# Side-chain choices in a minibinder for a ketosteroid isomerase-like protein

The target was a ketosteroid isomerase-like protein from Rhizobium. Its site combined one face of a helix with neighboring strands and loops.

Target sequence: MSPAETMATIVALRQQGKMDEAAAYFEEDGVLVIQPDSHAVGRAAIKEGLVALSKVFPVFHISERTVVQAGSIALHHSRWSAQSVGEKGEPVEVGGLTSDVLRQQPDGSWKVAVDNPWGGSILD

The binder had 67 residues and met the site with two helices joined by a loop.

Starting binder: SFEGMTPEEKASELRQLRILERLLMYLMKLIDALYEKGPMSDDDYEDAIAGAKRKLSIVRRDIRELQ

Predicted complex (target, then binder):
């Protein structure tokens, strides 16, 4: 699988609620940026973070994707959107741009080193 | 419900609820930022914020019950 296909697979597994399988596509010491000032390190913590993210954003969409690869390192960006549903049921679209790092494994497959759903907005 | 949970299950649930609490607070910041940019009406903003606050209050209640 390519870096982009790896990320798409993780998204599909999350949408199916298969958080253990999604977390297995991270490196053992991988990092999920849960919010700008909070990181989950390692697959067990990443699984817990993915569960929490799915409760806040149960339905989300990826509309754009780009990958820049330098040898065994890939920088991945995507645009995501999700609906926040208010008290009266009126949806509001929130979203962002990710900045993610994948590393190629000895067997040629790709795993996530850093999943950052917030991109550069972590500075805001 | 938290009845019948082992201490380990309660600890895991509490960790997840703390993450969820922080995420809901961050969601309100995202809604604030969207409102400041101008595409969101006052009514939609108030409704979205109220929804997030209601979910947050449920999460905080669950945290209290597990502690």
């Amino acid at each position: 699988m390519s870096p982009a296909e790896t990320m798409a697979t993780i998204v599909a597994l999350r949408q199916q609620g298969k958080m253990d399988e999604a977390a297995a596509y991270f490196e053992e010491d991988g990092v999920l940026v849960i919010q700008p000032d909070s990181h989950a390190v390692g697959r067990a913590a990443i699984k817990e973070g993915l569960v929490a993210l799915s409760k806040v954003f149960p339905v989300f969409h990826i509309s754009e994707r780009t990958v820049v690869q330098a040898g065994s390192i890939a920088l991945h960006h995507s645009r995501w959107s999700a609906q926040s549903v208010g008290e009266k049921g009126e949806p509001v679209e929130v979203g962002g741009l990710t900045s993610d790092v994948l590393r190629q494994q000895p067997d040629g497959s790709w795993k996530v080193a850093v999943d950052n759903p917030w991109g550069g907005s972590i500075l805001d | 419900s938290f009845e019948g949970m082992t201490p380990e299950e309660k600890a895991s649930e509490l960790r997840q609820l703390r993450i969820l609490e922080r995420l809901l607070m961050y969601l309100m910041k995202l809604i604030d930022a969207l409102y400041e940019k101008g595409p969101m009406s006052d009514d939609d903003y108030e409704d979205a914020i109220a929804g997030a606050k209601r979910k947050l209050s449920i999460v905080r209640r669950d945290i209290r019950e597990l502690q």

All structures and effects on binding were computed with a model, not measured. Each step made substitutions in the best binder so far, called the reference, and was compared with it. Substituted residues always belong to the binder, and their contact partners to the target.

## Step 1: Asp44→Arg + Lys55→Tyr

On helix 2, Asp44 sat near the target's like-charged Glu90, while binder Lys55 grazed Val85. Predicted affinity rose sharply, and the pair was carried forward. Arg44 formed a salt bridge with Glu90 and a hydrogen bond to the Pro91 backbone, whereas Tyr55 only brushed target Lys55. Turning repulsion into attraction plausibly helped, though neither substitution was tested alone.

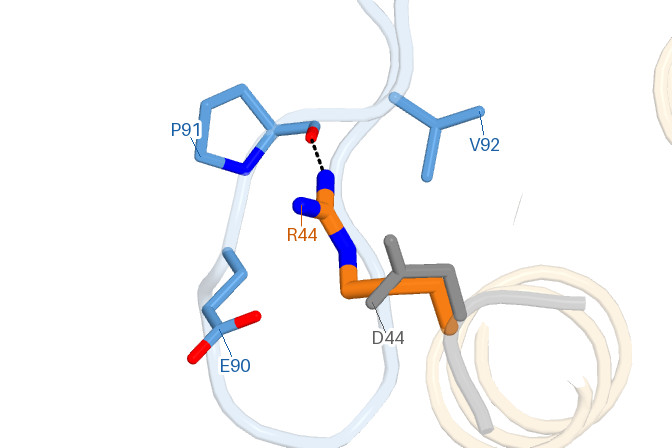
Asp44→Arg, with the old side chain in gray, the new one in orange, and target Glu90, Pro91 and Val92 in blue. Only one of the repeated predictions is pictured each time, with dashes for its possible hydrogen bonds; the text follows the consensus of the predictions, so the two can differ.

## Step 2: Gln16→Tyr + Ile31→Tyr

On helix 1, Gln16 rested against Glu48, and Ile31 scarcely reached Val92. The calculation disfavored this pair. Tyr16 touched Glu48, Val51 and Ala52, and Tyr31 met Val92 and Val94, while binder Leu20 lost target Lys55. These mostly broader contacts did not explain the decline.

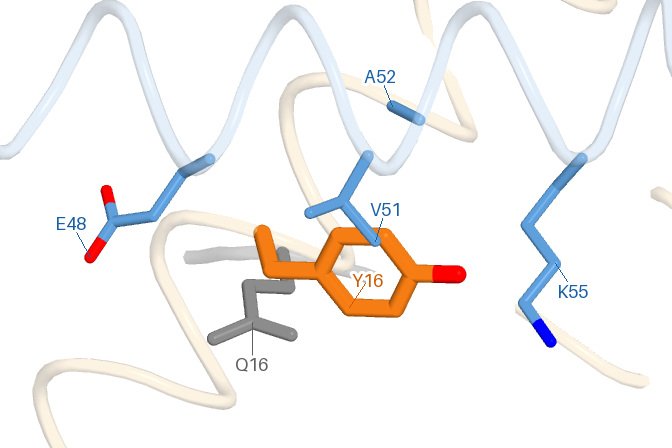
Gln16→Tyr beside target Glu48, Val51, Ala52 and Lys55.

## Step 3: Leu30→Ile + Leu34→Pro

Both helix 1 leucines lay against Val94. Computed binding went down steeply. The binder shifted: Ile30 met Trp118, Pro34 had no lasting partner, and binder Arg44 traded Glu90 for Glu93. Proline lacks the backbone NH that helices rely on and may have distorted this one, although Ile30 could also have contributed.

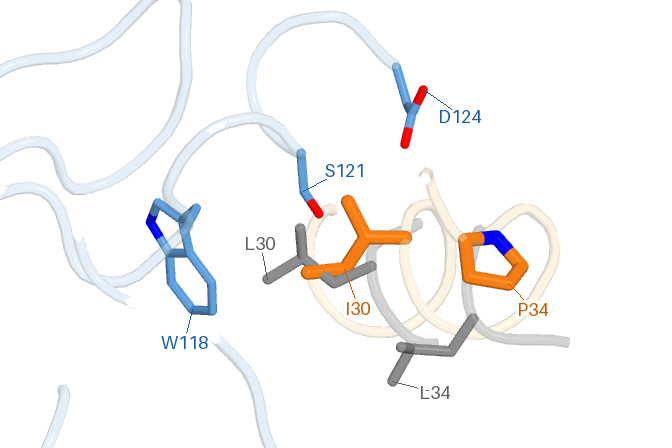
Leu30→Ile + Leu34→Pro near target Trp118, Ser121 and Asp124, with the old binder laid onto the new pose.

## Step 4: Gly51→Ile

Gly51, on helix 2, lightly touched Val85, Gly86 and Glu87. Isoleucine was predicted to destabilize the complex greatly. The binder could no longer be placed reliably, perhaps because a branched side chain had no room so near the target's loop.

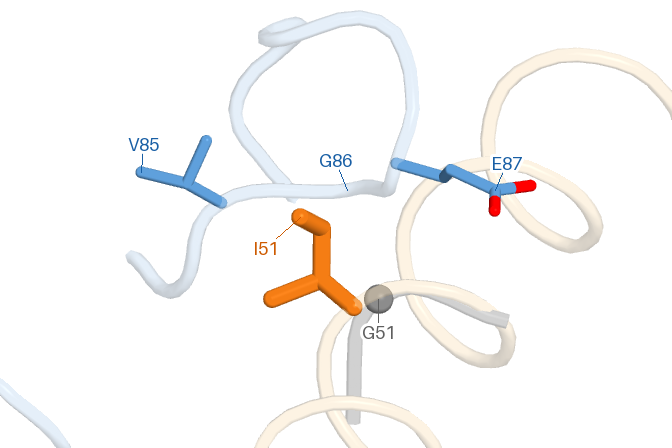
Gly51→Ile laid onto the earlier pose, beside target Val85, Gly86 and Glu87.

## Step 5: Leu23→Tyr + Asp47→Leu

Leu23 on helix 1 nestled among Ile34, Ala52, Leu53 and Val56, while Asp47 on helix 2 hydrogen-bonded to the backbone of Glu87 and Lys88. Predicted affinity was far lower. Tyr23 reached Trp118 and bonded to the Val33 backbone but left Val56, and Leu47 kept none of the loop hydrogen bonds. Either crowding at 23 or the lost bonds could have been responsible.

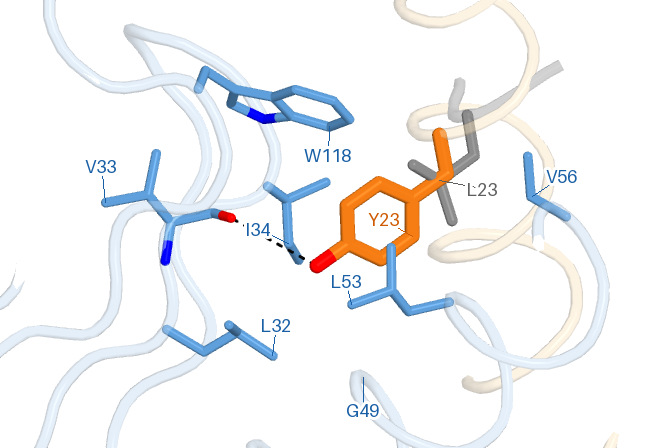
Leu23→Tyr among target Val33, Ile34, Leu53, Val56 and Trp118.

## Step 6: Arg15→Pro + Ile19→Trp

On helix 1, Arg15 made a salt bridge with Glu48, and Ile19 fitted against Ile34, Glu48 and Ala52. The pair was strongly disfavored by the calculation, which found no dependable placement. Proline removed a charge and may have strained the helix, while tryptophan may have been too large.

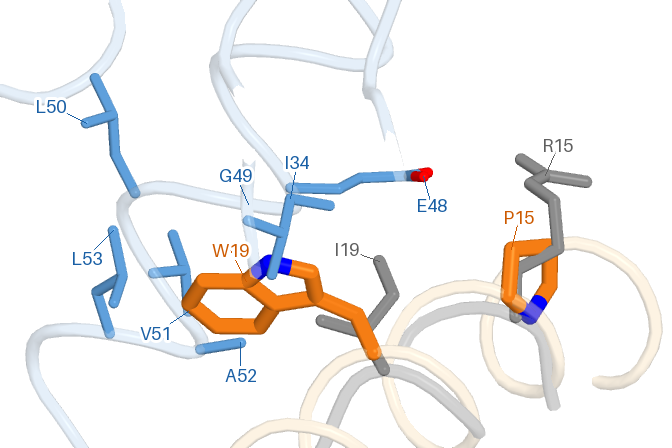
Arg15→Pro + Ile19→Trp laid onto the earlier pose, near target Ile34, Glu48 and Ala52.

## Step 7: Met40→Ile

Met40, in the binder's connecting loop, made only glancing contact with Val92. Computed binding went up, and this variant became the reference. Ile40 settled against Val92, suggesting that a compact, less flexible hydrophobic side chain suited this spot.

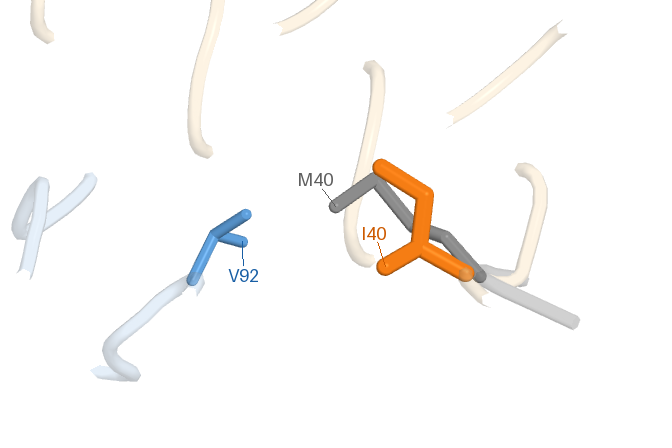
Met40→Ile next to target Val92.

## Step 8: Arg44→Tyr + Ala50→His

Arg44 held Glu90 and the Pro91 backbone, and Ala50, further along helix 2, leaned on Glu87. Predicted affinity fell a long way. Tyr44 touched Glu90 but made neither polar interaction, and His50 only skimmed Glu87. The lost charge pairing was a likely cause, though this step could not separate the two substitutions.

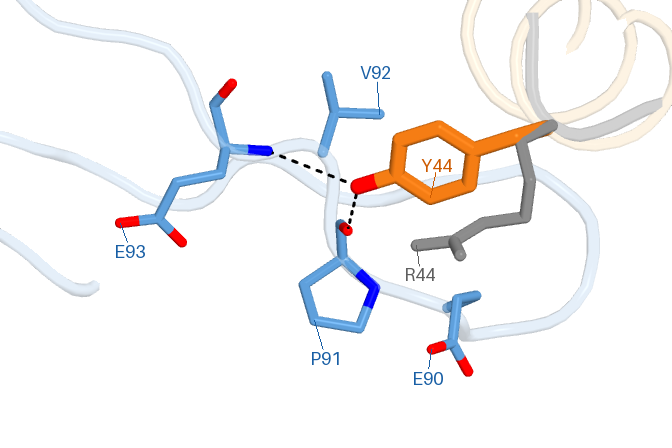
Arg44→Tyr with target Glu90, Pro91, Val92 and Glu93.

## Step 9: Ala48→Val

Binder Ala48, on helix 2, sat against Val92. Valine was predicted to destabilize the complex. It kept that contact, and binder Ser12 gained a hydrogen bond to target Glu48. However, target Glu87 lost its backbone-to-backbone bond with Asp47 and its packing with Ala50, so the extra bulk may have nudged helix 2 off the loop.

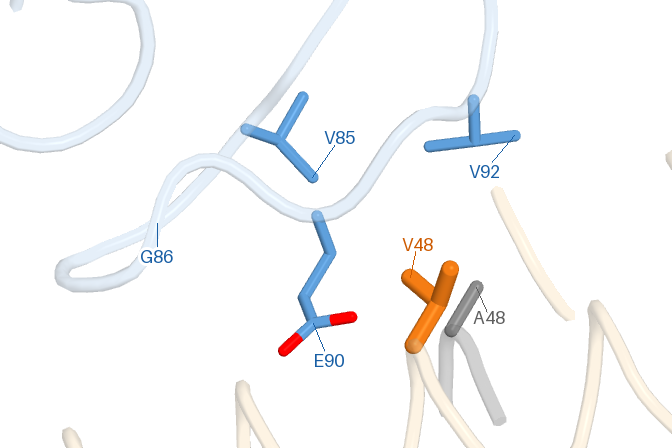
Ala48→Val near target Val85, Gly86, Glu90 and Val92.

## Step 10: Tyr26→Asp + Ile31→Thr

Tyr26, on helix 1, covered Gln35, Pro36 and Trp118, while Ile31 grazed Ser84 and Val94. Computed binding dropped heavily, leaving no trustworthy arrangement to inspect. Possible causes were a negative charge beside nonpolar residues and the weak helix preference of both replacements.

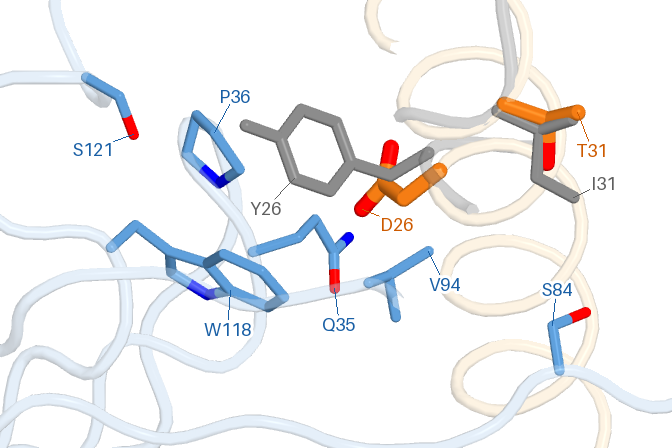
Tyr26→Asp + Ile31→Thr laid onto the earlier pose, near target Pro36, Ser84, Val94 and Trp118.

## Step 11: Arg44→Tyr

Arg44, the partner of Glu90 and Pro91, was now replaced on its own. Predicted affinity was much lower. Tyrosine again lay against Glu90 without the salt bridge or backbone hydrogen bond. This substitution was thus sufficient for a loss like that in step 8, probably because packing could not replace those polar links.

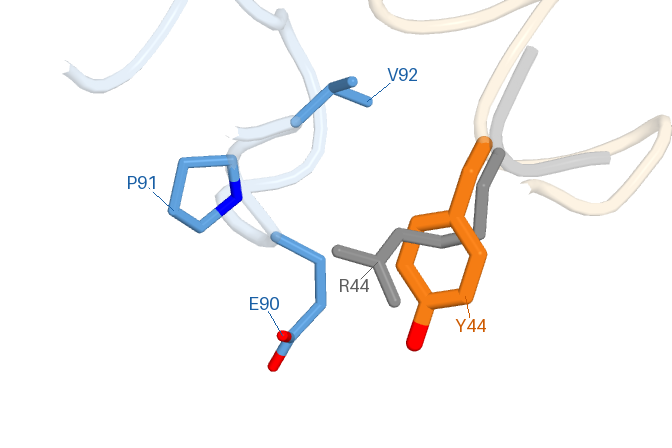
Arg44→Tyr beside target Glu90, Pro91 and Val92.

## Step 12: Leu24→Ile + Arg54→Asn

Leu24 on helix 1 contacted Val56, and Arg54 on helix 2 formed a salt bridge with Glu87. Computed binding was essentially unchanged, so the reference stayed. Ile24 only brushed Val56, and Asn54 had no consistent partner, suggesting that neither original contact was essential.

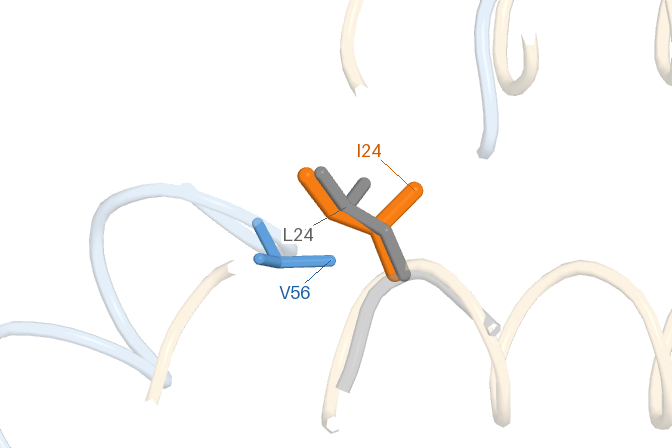
Leu24→Ile next to target Val56.

## Step 13: Tyr26→His

Tyr26 lay across Gln35, Pro36 and Trp118. With histidine, predicted affinity held about level, and the reference was retained. His26 kept only Trp118, but binder Ile19, Arg22 and Leu23 gained contacts with Gly49, Gln35 and Trp118, respectively. Closer seating of helix 1 may have offset the smaller ring.

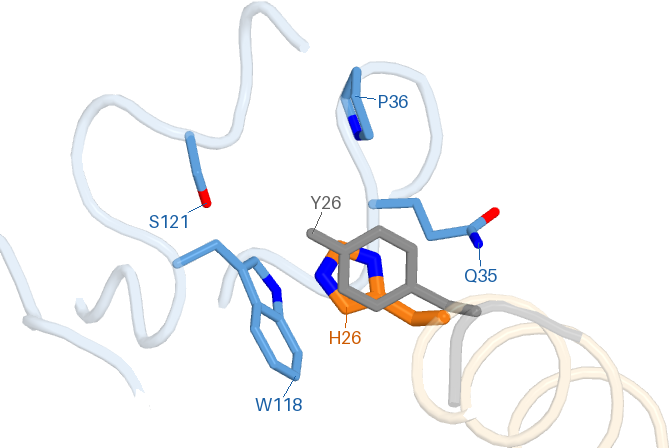
Tyr26→His with target Gln35, Pro36, Trp118 and Ser121.

## Step 14: Leu23→Phe

Leu23 pressed against Ala52, Leu53 and Val56 on the target's helix. The calculation heavily disfavored phenylalanine and could not settle on a bound position. Together with step 5, this suggested a space too tight for an aromatic ring.

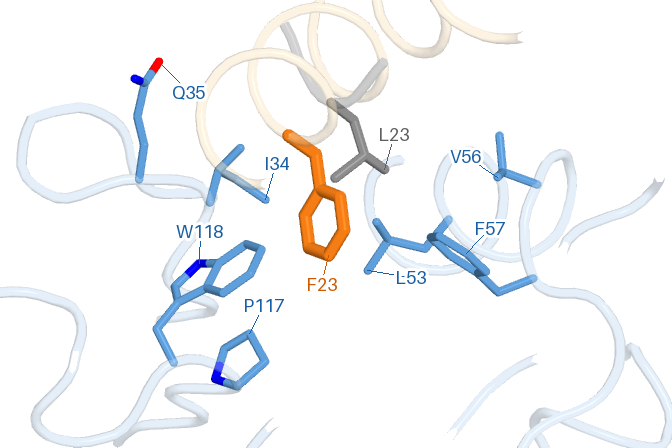
Leu23→Phe among target Ile34, Leu53, Val56, Phe57 and Trp118.

## Step 15: Ile19→Lys

Ile19 was tucked against Ile34, Glu48 and Ala52. Predicted affinity fell sharply, and the binder's placement became uncertain. Although Glu48 offered an opposite charge, burying lysine in a largely nonpolar patch probably cost too much.

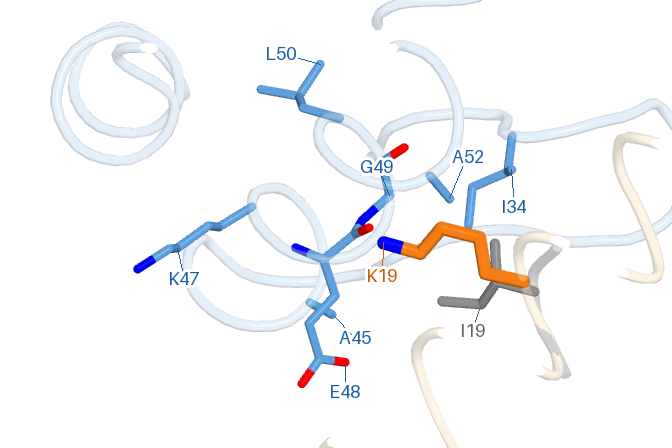
Ile19→Lys laid onto the earlier pose, near target Ile34, Glu48 and Ala52.

## Step 16: Leu20→Ala + Tyr26→Ser

On helix 1, Leu20 touched target Ala52 and Lys55, and Tyr26 touched Gln35, Pro36 and Trp118. The pair was predicted to stabilize the complex and entered the reference. Ala20 just reached Ala52 and Val56, and Ser26 kept Trp118. Binder Ile19, Arg22 and Leu23 gained Gly49, Gln35 and Ile34, respectively, although Ile40 lost its packing with Val92. Smaller side chains may have let the helix sit closer, but neither substitution could be credited alone.

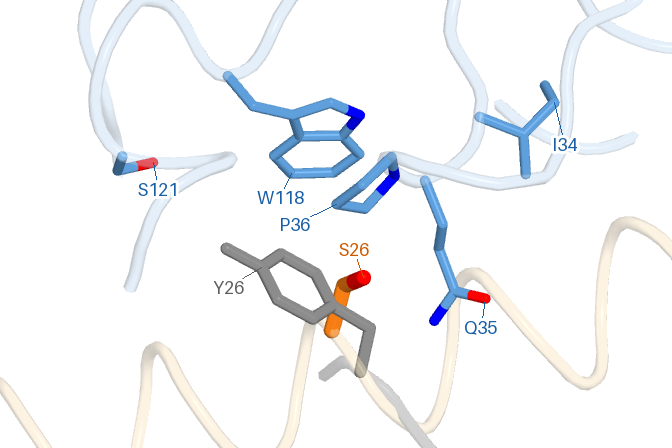
Tyr26→Ser beside target Ile34, Gln35, Pro36 and Trp118.

## Step 17: Leu30→Phe + Asp47→His

Leu30 sat among Phe57, Trp80 and Val94, while Asp47 gripped the backbone of Glu87 and Lys88. Computed binding went far down. Phe30 instead met Gly95, Gly96 and Ser121, His47 lost the loop hydrogen bonds, and binder Leu23 lost Trp118. As in step 5, either a poorly fitting ring or the missing aspartate could have explained it.

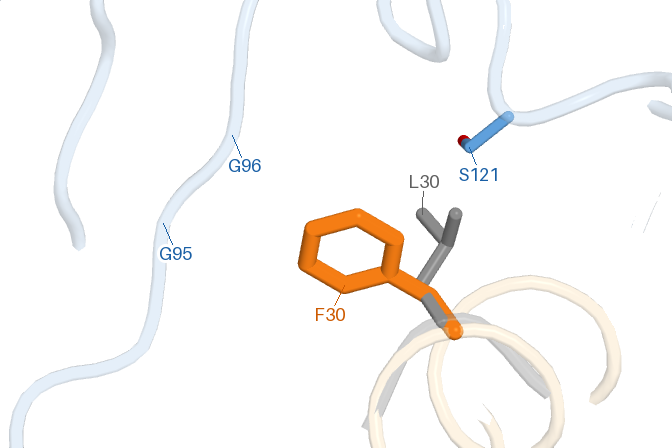
Leu30→Phe near target Gly95, Gly96 and Ser121, with the old binder laid onto the new pose.

## What this target wants from a binder

The best design came from step 16 and carried Leu20→Ala + Tyr26→Ser + Met40→Ile + Asp44→Arg + Lys55→Tyr. Its interface was confidently modelled, and its predicted affinity was far higher than the starting binder's.

Final binder: SFEGMTPEEKASELRQLRIAERLLMSLMKLIDALYEKGPISDDRYEDAIAGAKRYLSIVRRDIRELQ

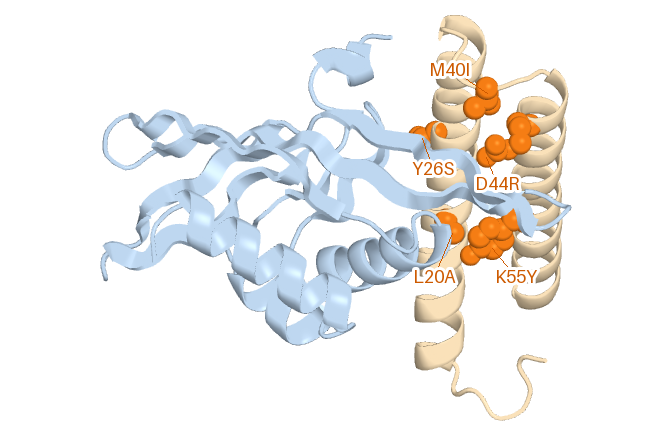
The final complex, with the target in pale blue, the binder in pale orange, and side chains differing from the start as orange spheres.

On helix 1, the predictions favored medium-sized aliphatic side chains. Binder Ile19, Leu23, Leu27 and Leu30 covered a nonpolar surface running from target Ile34 and Ala52 to Phe57 and Val94, with binder Arg15 pairing with Glu48 at one end. Alongside them, small residues at 20 and 26 were favored together.

Toward the target's loop, the predictions favored arginine at binder position 44, which kept its Pro91 hydrogen bond in the final model, though not its Glu90 salt bridge. They also preferred small Ala48 and Gly51, and isoleucine at 40. Binder Asp47 appeared worth keeping for its bonds to the loop backbone, although it was never changed alone.

The calculations argued against aromatic rings at 23, lysine at 19, tyrosine at 44 and branched bulk at 48 or 51. On the weaker evidence of paired substitutions, they also discouraged aspartate at 26, replacing Leu30, and proline within helix 1.